Q: The target is a Maf-like protein: MKIVICGSMYFAKEMLEAKKRLEEMGHFCFVPSDIQDCLKNPELSMDMEHCLRTNVQKECFDKIKESDAILVLNYKRNGVEGYVGGATLMEIGIAQCLDKKIFLLYPSPKIEDLRYSLEIQLAKPIILNGDLNLIK

The starting nanobody, numbered sequentially along its chain, is: EVQLVESGGGLVQPGGSLRLSCAASGFTFSLYFMSWVRQAPGKGLEWVATINPGGSAKDYVDSVKGRFTISRDNAKKSLYLQMNSLRAEDTAVYYCARIDEFYDAPAYRGQGTLVTVSS

Predicted starting complex, target first:
Amino acid sequence: MKIVICGSMYFAKEMLEAKKRLEEMGHFCFVPSDIQDCLKNPELSMDMEHCLRTNVQKECFDKIKESDAILVLNYKRNGVEGYVGGATLMEIGIAQCLDKKIFLLYPSPKIEDLRYSLEIQLAKPIILNGDLNLIK
Amino acid sequence: EVQLVESGGGLVQPGGSLRLSCAASGFTFSLYFMSWVRQAPGKGLEWVATINPGGSAKDYVDSVKGRFTISRDNAKKSLYLQMNSLRAEDTAVYYCARIDEFYDAPAYRGQGTLVTVSS
């Protein structure tokens, strides 16, 4: 499958590891084009000038249009198990709108921990529970 | 205008306690994840603790677990850090930071409050 890997750029290393693992399984994977810079400085993902100049958000949406699925790397962050940030939520919404498969690496967060977990669950994601081999 | 004003820093002996406060204004405080970050002399910023909007989820850097407690009072638009069993390595300027929920990273921080842990 063609898979767009989504998640916080604080997990850029994990995104590259997932890309490698999925490519060994025969998939084609896209990661954000600024991923090497974000390995060194994850805060670039929130820098307005950087984001506008690179147009990475639009690039990711365009890649989702071309893809079969997204994989959301929802590791614990900010004290929330299964954390999904706002930019990743937008990508889930785009994938849902375009009828793409949505894989979550871990279960959706508790609604009391992250108020938009309901919207994530309504996108009917496929929960991998840490096992990338479930992506067919 | 987003404003975050930290207070409660000072000089304390090792093993002592301090409570930091952060008064927030200019935004709907109860909607945001909030953090404490710190900067030791000559070092970069280090994340210390984060709390979600409702206060149900908290996380800490390993070096402060069991000693520091983050809390918030949404009615008072205030964030707190209770610091117990202070060590010399806790000496830093402590900043209150609002997490940009969209980018899941600190977007705004105050001017900071100095904590010095010294005999």

A: All structures and binding effects here come from predictions of the complex, not from measurements.

Q: In the first trial, A105I would impair recognition of the target. True?

A: Not true; predicted recognition improves. The starting nanobody has no reliable pose, whereas I105, in CDR3, rests against target S45, M46, D47 and M48. The larger hydrophobic side chain plausibly gains a foothold among the methionines. This variant becomes the parent sequence.

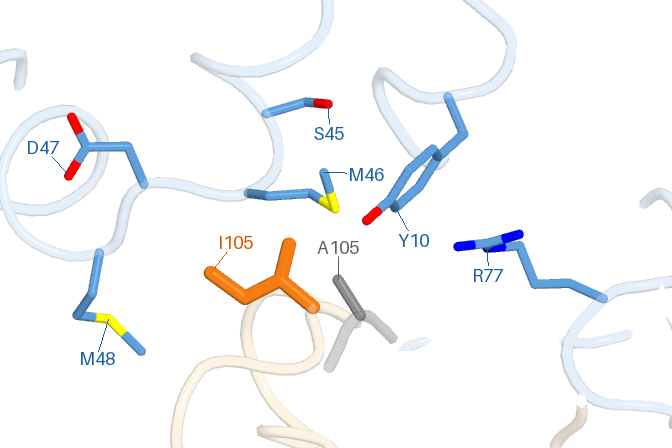
A105I, with the old side chain gray, the new one orange, and target residues including M46, D47 and M48 blue. Here and below, any dashes link polar atoms that lie close in one sampled model; the text goes by what most predictions agree on, which may be fewer bonds.

Q: True or false: relative to the parent sequence, L31Y would favor binding.

A: False; predicted binding is essentially unaffected. In CDR1, L31 grazes target R115, while Y31 makes a backbone hydrogen bond to it. That bond needs no aromatic ring, and L31 stays.

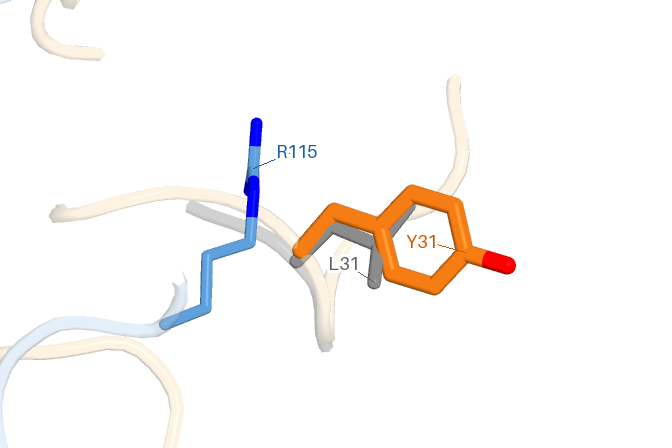
L31Y beside target R115.

Q: Does Y103F represent an improvement in binding?

A: Yes, a predicted improvement, and it is kept. In CDR3, Y103 lies against target M48, C51 and L52; F103 retains these and adds N55. This largely nonpolar helical patch probably suits a ring without the hydroxyl.

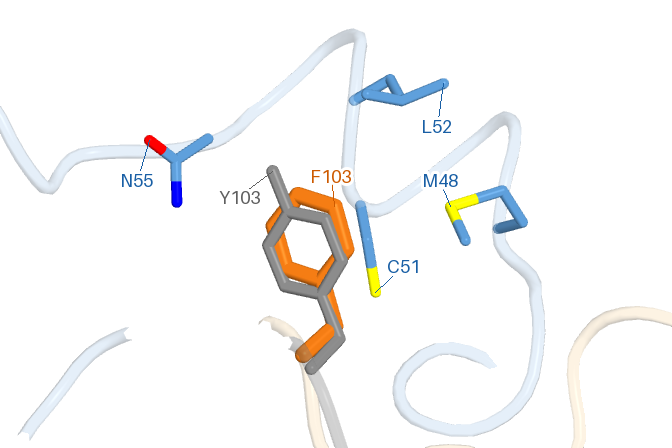
Y103F with target M48, C51, L52 and N55.

Q: Does S56T/F103Y/I105V make this a weaker binder?

A: Yes, it is predicted to be weaker, so the parent sequence stands. In CDR2, T56 keeps serine's hydrogen bond to target D113 and adds one to the E112 backbone. However, Y103 loses target N55, V105 holds target M46 and M48 but loses D47 and C51, and binder A107 leaves target M48. Restoring the tyrosine probably contributes, given the previous trial, though the mutations are not separated here.

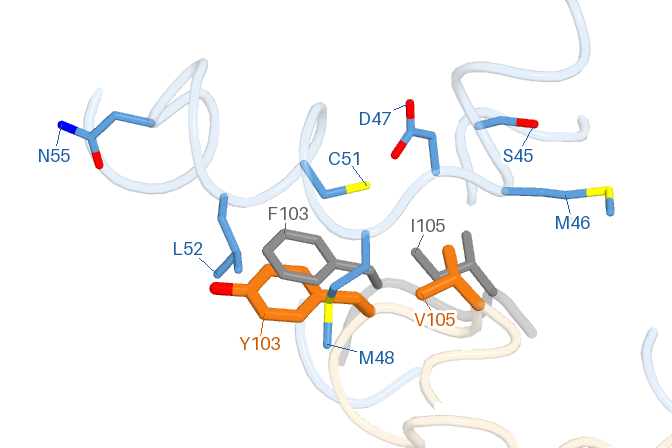
F103Y/I105V with target residues including M46, M48, C51 and N55.

Q: K58N would impair recognition. True?

A: Not true; computed recognition stays steady. In CDR2, K58 only brushes target G79, and N58 is similarly peripheral to target K76 and G79. Binder D59 loses its contact with G79 at no evident cost. K58 stays.

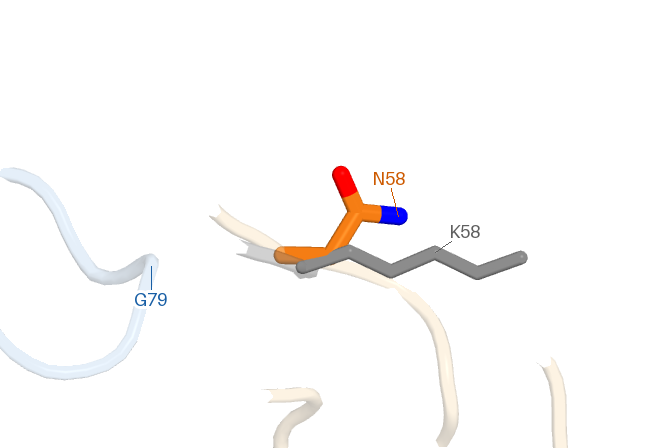
K58N near target G79.

Q: True or false: K58R would favor binding.

A: False; modelled binding is about the same, and the mutation is not kept. Arginine, like lysine, just skims target G79. Elsewhere, binder V37 gains contact with target M46 while binder F102 loses target Q57.

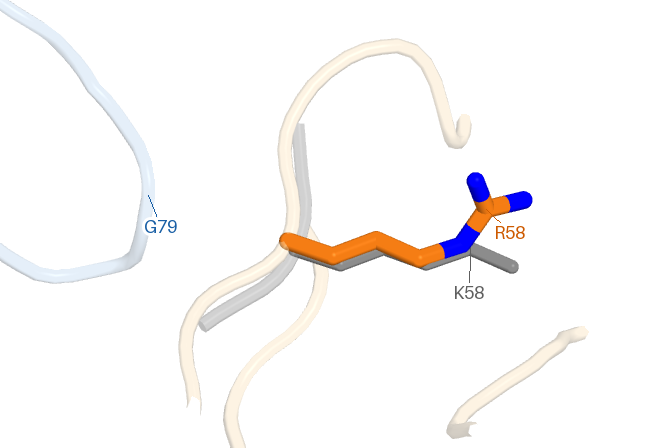
K58R near target G79.

Q: Is A57R an improvement?

A: No, a large predicted regression. A57, in CDR2, sits against target G79, and with arginine the nanobody cannot be placed reliably. A long, charged side chain may not fit so close to this target loop. A57 stays.

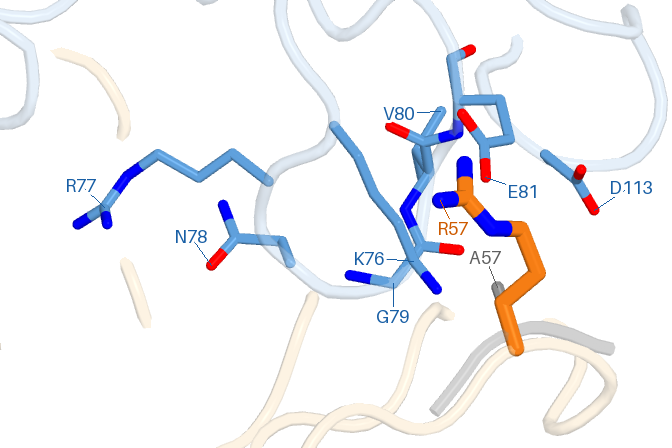
A57R laid onto the parent's pose, near target N78, G79 and V80.

Q: I wonder whether D104L makes the binder weaker.

A: Yes, far weaker in the prediction, so it is dropped. D104, in CDR3, hydrogen-bonds to target S8, N78 and Y83, packs against R77 and Y83, and forms a salt bridge and a backbone hydrogen bond with R77. The leucine variant has no dependable pose, probably because its side chain offers this polar site neither charge nor hydrogen bonds.

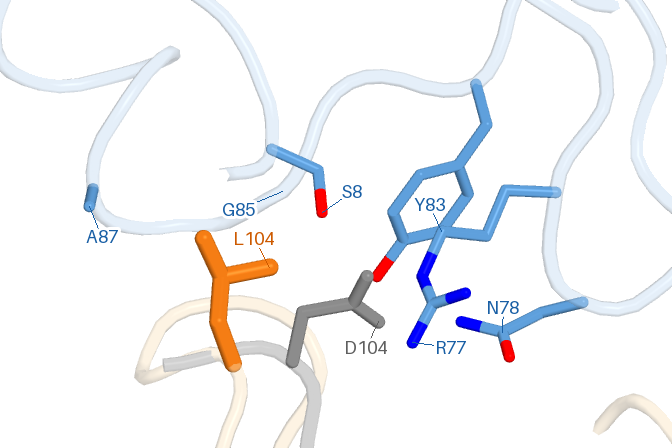
D104L laid onto the parent's pose, near target S8, R77, N78 and Y83.

Q: D59F would impair recognition. True?

A: True, predicted recognition is severely impaired, and D59 stays. This CDR2 aspartate touches target G79, while phenylalanine leaves the pose uncertain. Added bulk or lost charge could matter, but that modest contact does not explain so large an effect.

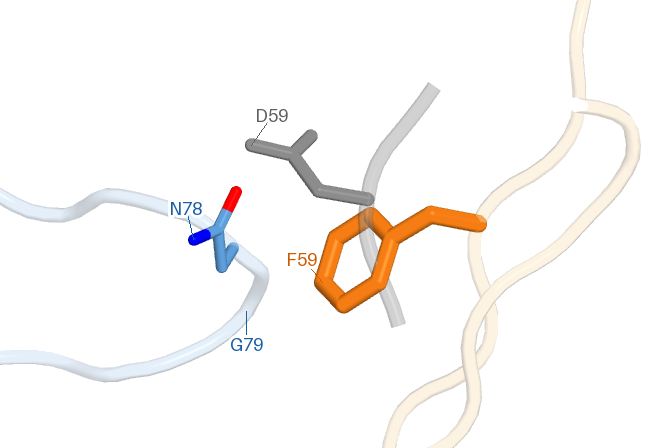
D59F beside target N78 and G79.

Q: True or false: F102Y/D104E would favor binding.

A: True, according to the prediction, and both join the parent sequence. Y102 keeps phenylalanine's packing against target Q57, A87 and M90, but loses G86 and the backbone hydrogen bond with A87. E104 preserves the salt bridge to target R77, the hydrogen bond to S8 and packing against Y83. It gives up hydrogen bonds with R77, N78 and Y83, while gaining packing against S8 and Y10 and a backbone hydrogen bond to Y10. Binder D59 also leaves target G79. The longer acid may reach this site better, but neither mutation is tested alone.

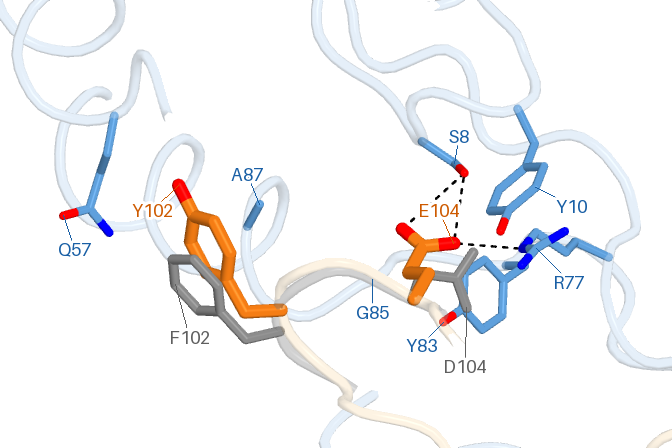
F102Y/D104E with target residues including S8, Y10, Q57, R77 and A87.

Q: Does A57I/E104L improve binding?

A: No, predicted binding regresses sharply, and neither mutation is kept. The parent sequence has A57 against target G79 and E104 bonded to target S8, Y10 and R77; the variant has no trustworthy pose. Losing the acid is a likely cause, as with D104L, though a bulkier residue at 57 could also hurt.

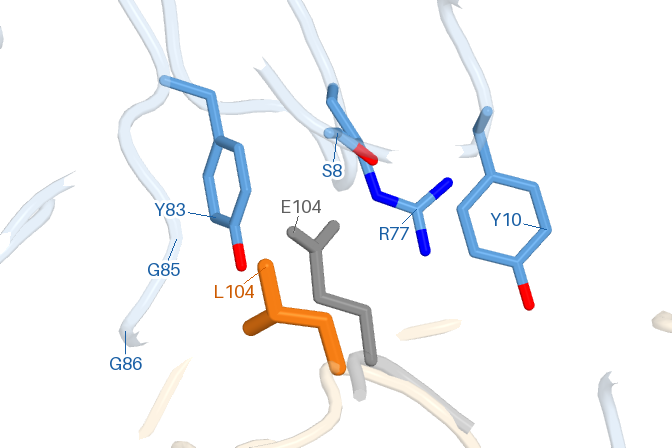
E104L laid onto the parent's pose, near target S8, Y10, R77 and Y83.

Q: Would S56Y/D100G make a weaker binder?

A: Yes, it is expected to be much weaker, and it is set aside. S56 hydrogen-bonds to target D113 and the E112 backbone, and D100, in CDR3, leans on target M48. With both replaced, no convincing pose emerges. Tyrosine might crowd its site, or glycine might loosen CDR3; the trial cannot tell which.

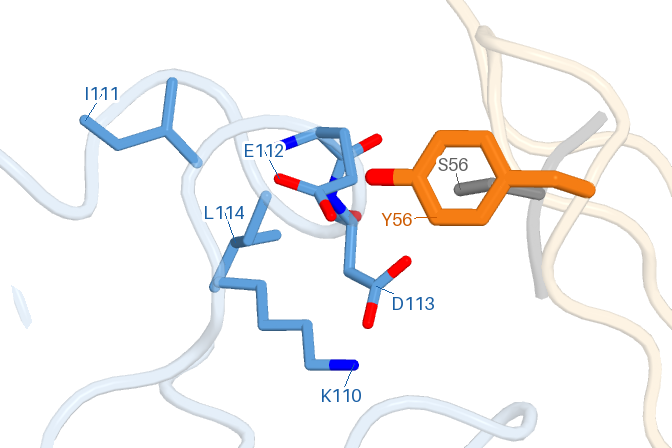
S56Y laid onto the parent's pose, near target E112 and D113.

Q: E104Q would impair recognition. True?

A: True, computed recognition is greatly impaired, so E104 stays. Glutamate engages target S8, Y10, R77 and Y83, whereas glutamine yields no reliable pose. Because glutamine is similar in size and can still hydrogen-bond, this points to the negative charge and its salt bridge with R77.

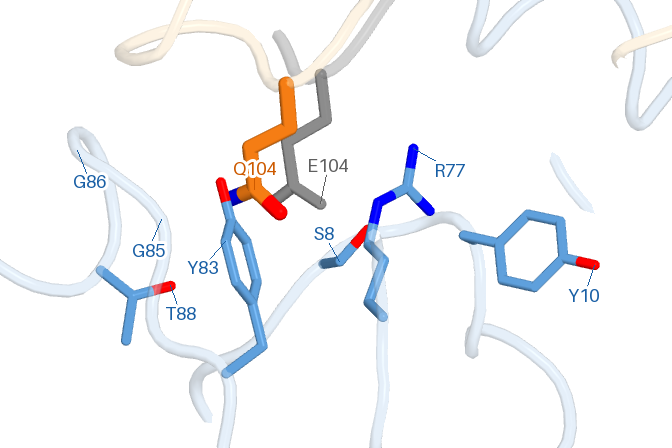
E104Q with target residues including S8, Y10, R77 and Y83.

Q: True or false: D59N/D100E/F103W would favor binding.

A: False; it is predicted to disfavor binding strongly and is not kept. In the parent sequence, D59 touches target N78, D100 touches target M48, and F103 covers target M48, C51, L52 and N55. The variant's placement is uncertain. Enlarging both residues beside M48 may cause crowding, but no single mutation can be blamed.

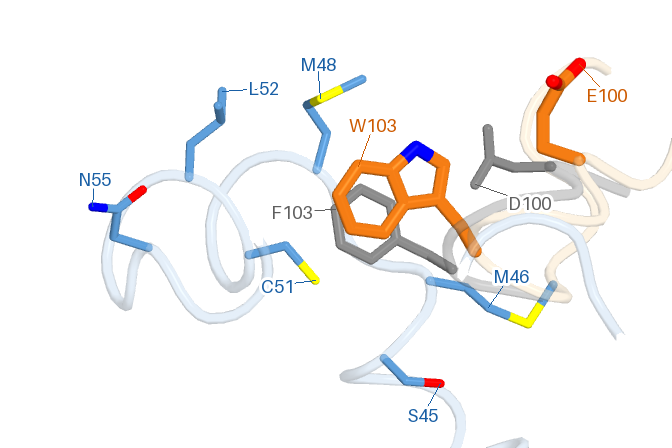
D100E/F103W with target residues including M48, C51, L52 and N55.

Q: Does P53G/S56T/K58N represent an improvement?

A: Yes, a predicted improvement, and all three CDR2 mutations carry forward. Neither proline nor glycine at 53 contacts the target consistently, and T56 keeps serine's hydrogen bonds to target E112 and D113. Where K58 grazes target N78 and G79, N58 forms a backbone-to-backbone hydrogen bond with N78. Binder F33 and A57 gain packing against target Y83 and V80, respectively, and binder E101 gains a salt bridge to target R115. K58N alone is neutral in an earlier parent sequence, so the combination may let the loop settle differently.

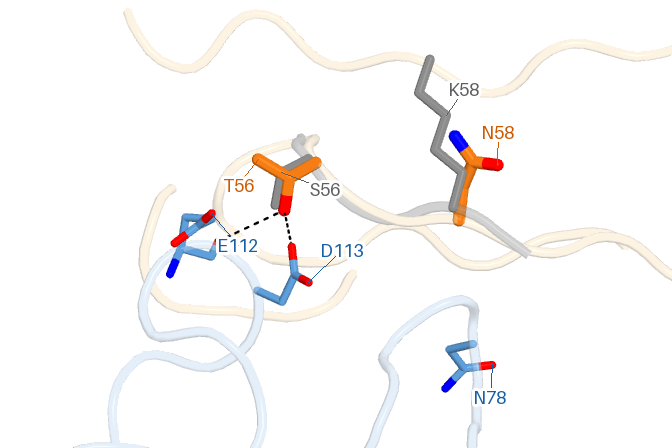
S56T/K58N with target N78, E112 and D113.

Q: Does F103D weaken the binder?

A: Yes, modelled binding is far weaker, and F103 stays. Its ring lies against target M48, C51, L52 and N55, while the aspartate variant lacks a credible pose. A short, charged side chain probably matches this mostly hydrophobic patch poorly.

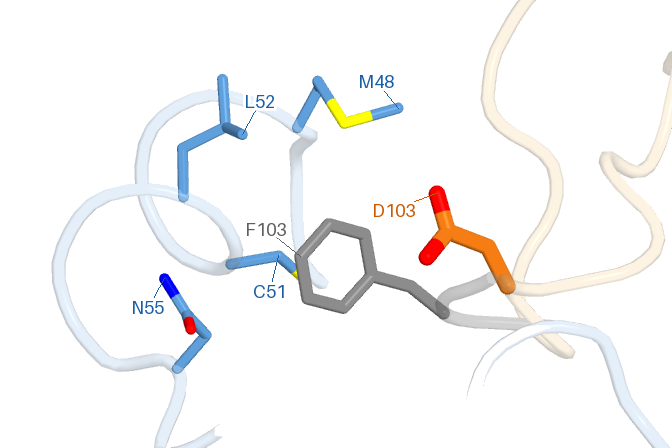
F103D laid onto the parent's pose, with target M48, C51, L52 and N55.

Q: Which design is best overall?

A: The one carrying P53G/S56T/K58N/F102Y/Y103F/D104E/A105I. It is predicted to bind far better than the start, with a confidently modelled interface.

Its sequence is: EVQLVESGGGLVQPGGSLRLSCAASGFTFSLYFMSWVRQAPGKGLEWVATINGGGTANDYVDSVKGRFTISRDNAKKSLYLQMNSLRAEDTAVYYCARIDEYFEIPAYRGQGTLVTVSS

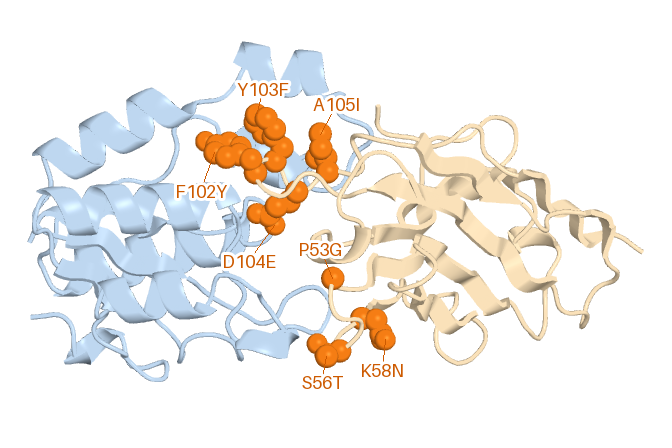
The whole final complex, with the target pale blue, the binder pale orange and side chains that differ from the start as orange spheres.

Q: What does this target want from a binder?

A: The predictions favor a CDR3 that pairs an acid with hydrophobic packing. Position 104 needs a negative charge facing target R77, with hydrogen bonds to S8 and nearby residues. Phenylalanine at 103 suits the target's M48, C51 and L52 patch, and isoleucine at 105 suits M46. An aromatic residue at 102 covers target Q57, A87 and M90, while binder E101 pairs with target R115.

In CDR2, they favor compact residues: a small hydroxyl side chain at 56 for target E112 and D113, alanine at 57 against target G79 and V80, and a backbone at 58 that can meet target N78. The side chains tried at 31 and 58 make little difference alone.

They disfavor neutralizing 104, putting aspartate or tyrosine at 103, and placing arginine at 57 or phenylalanine at 59. Tyrosine at 56, tryptophan at 103 and replacements for D100 are also suspect, though seen only in combinations.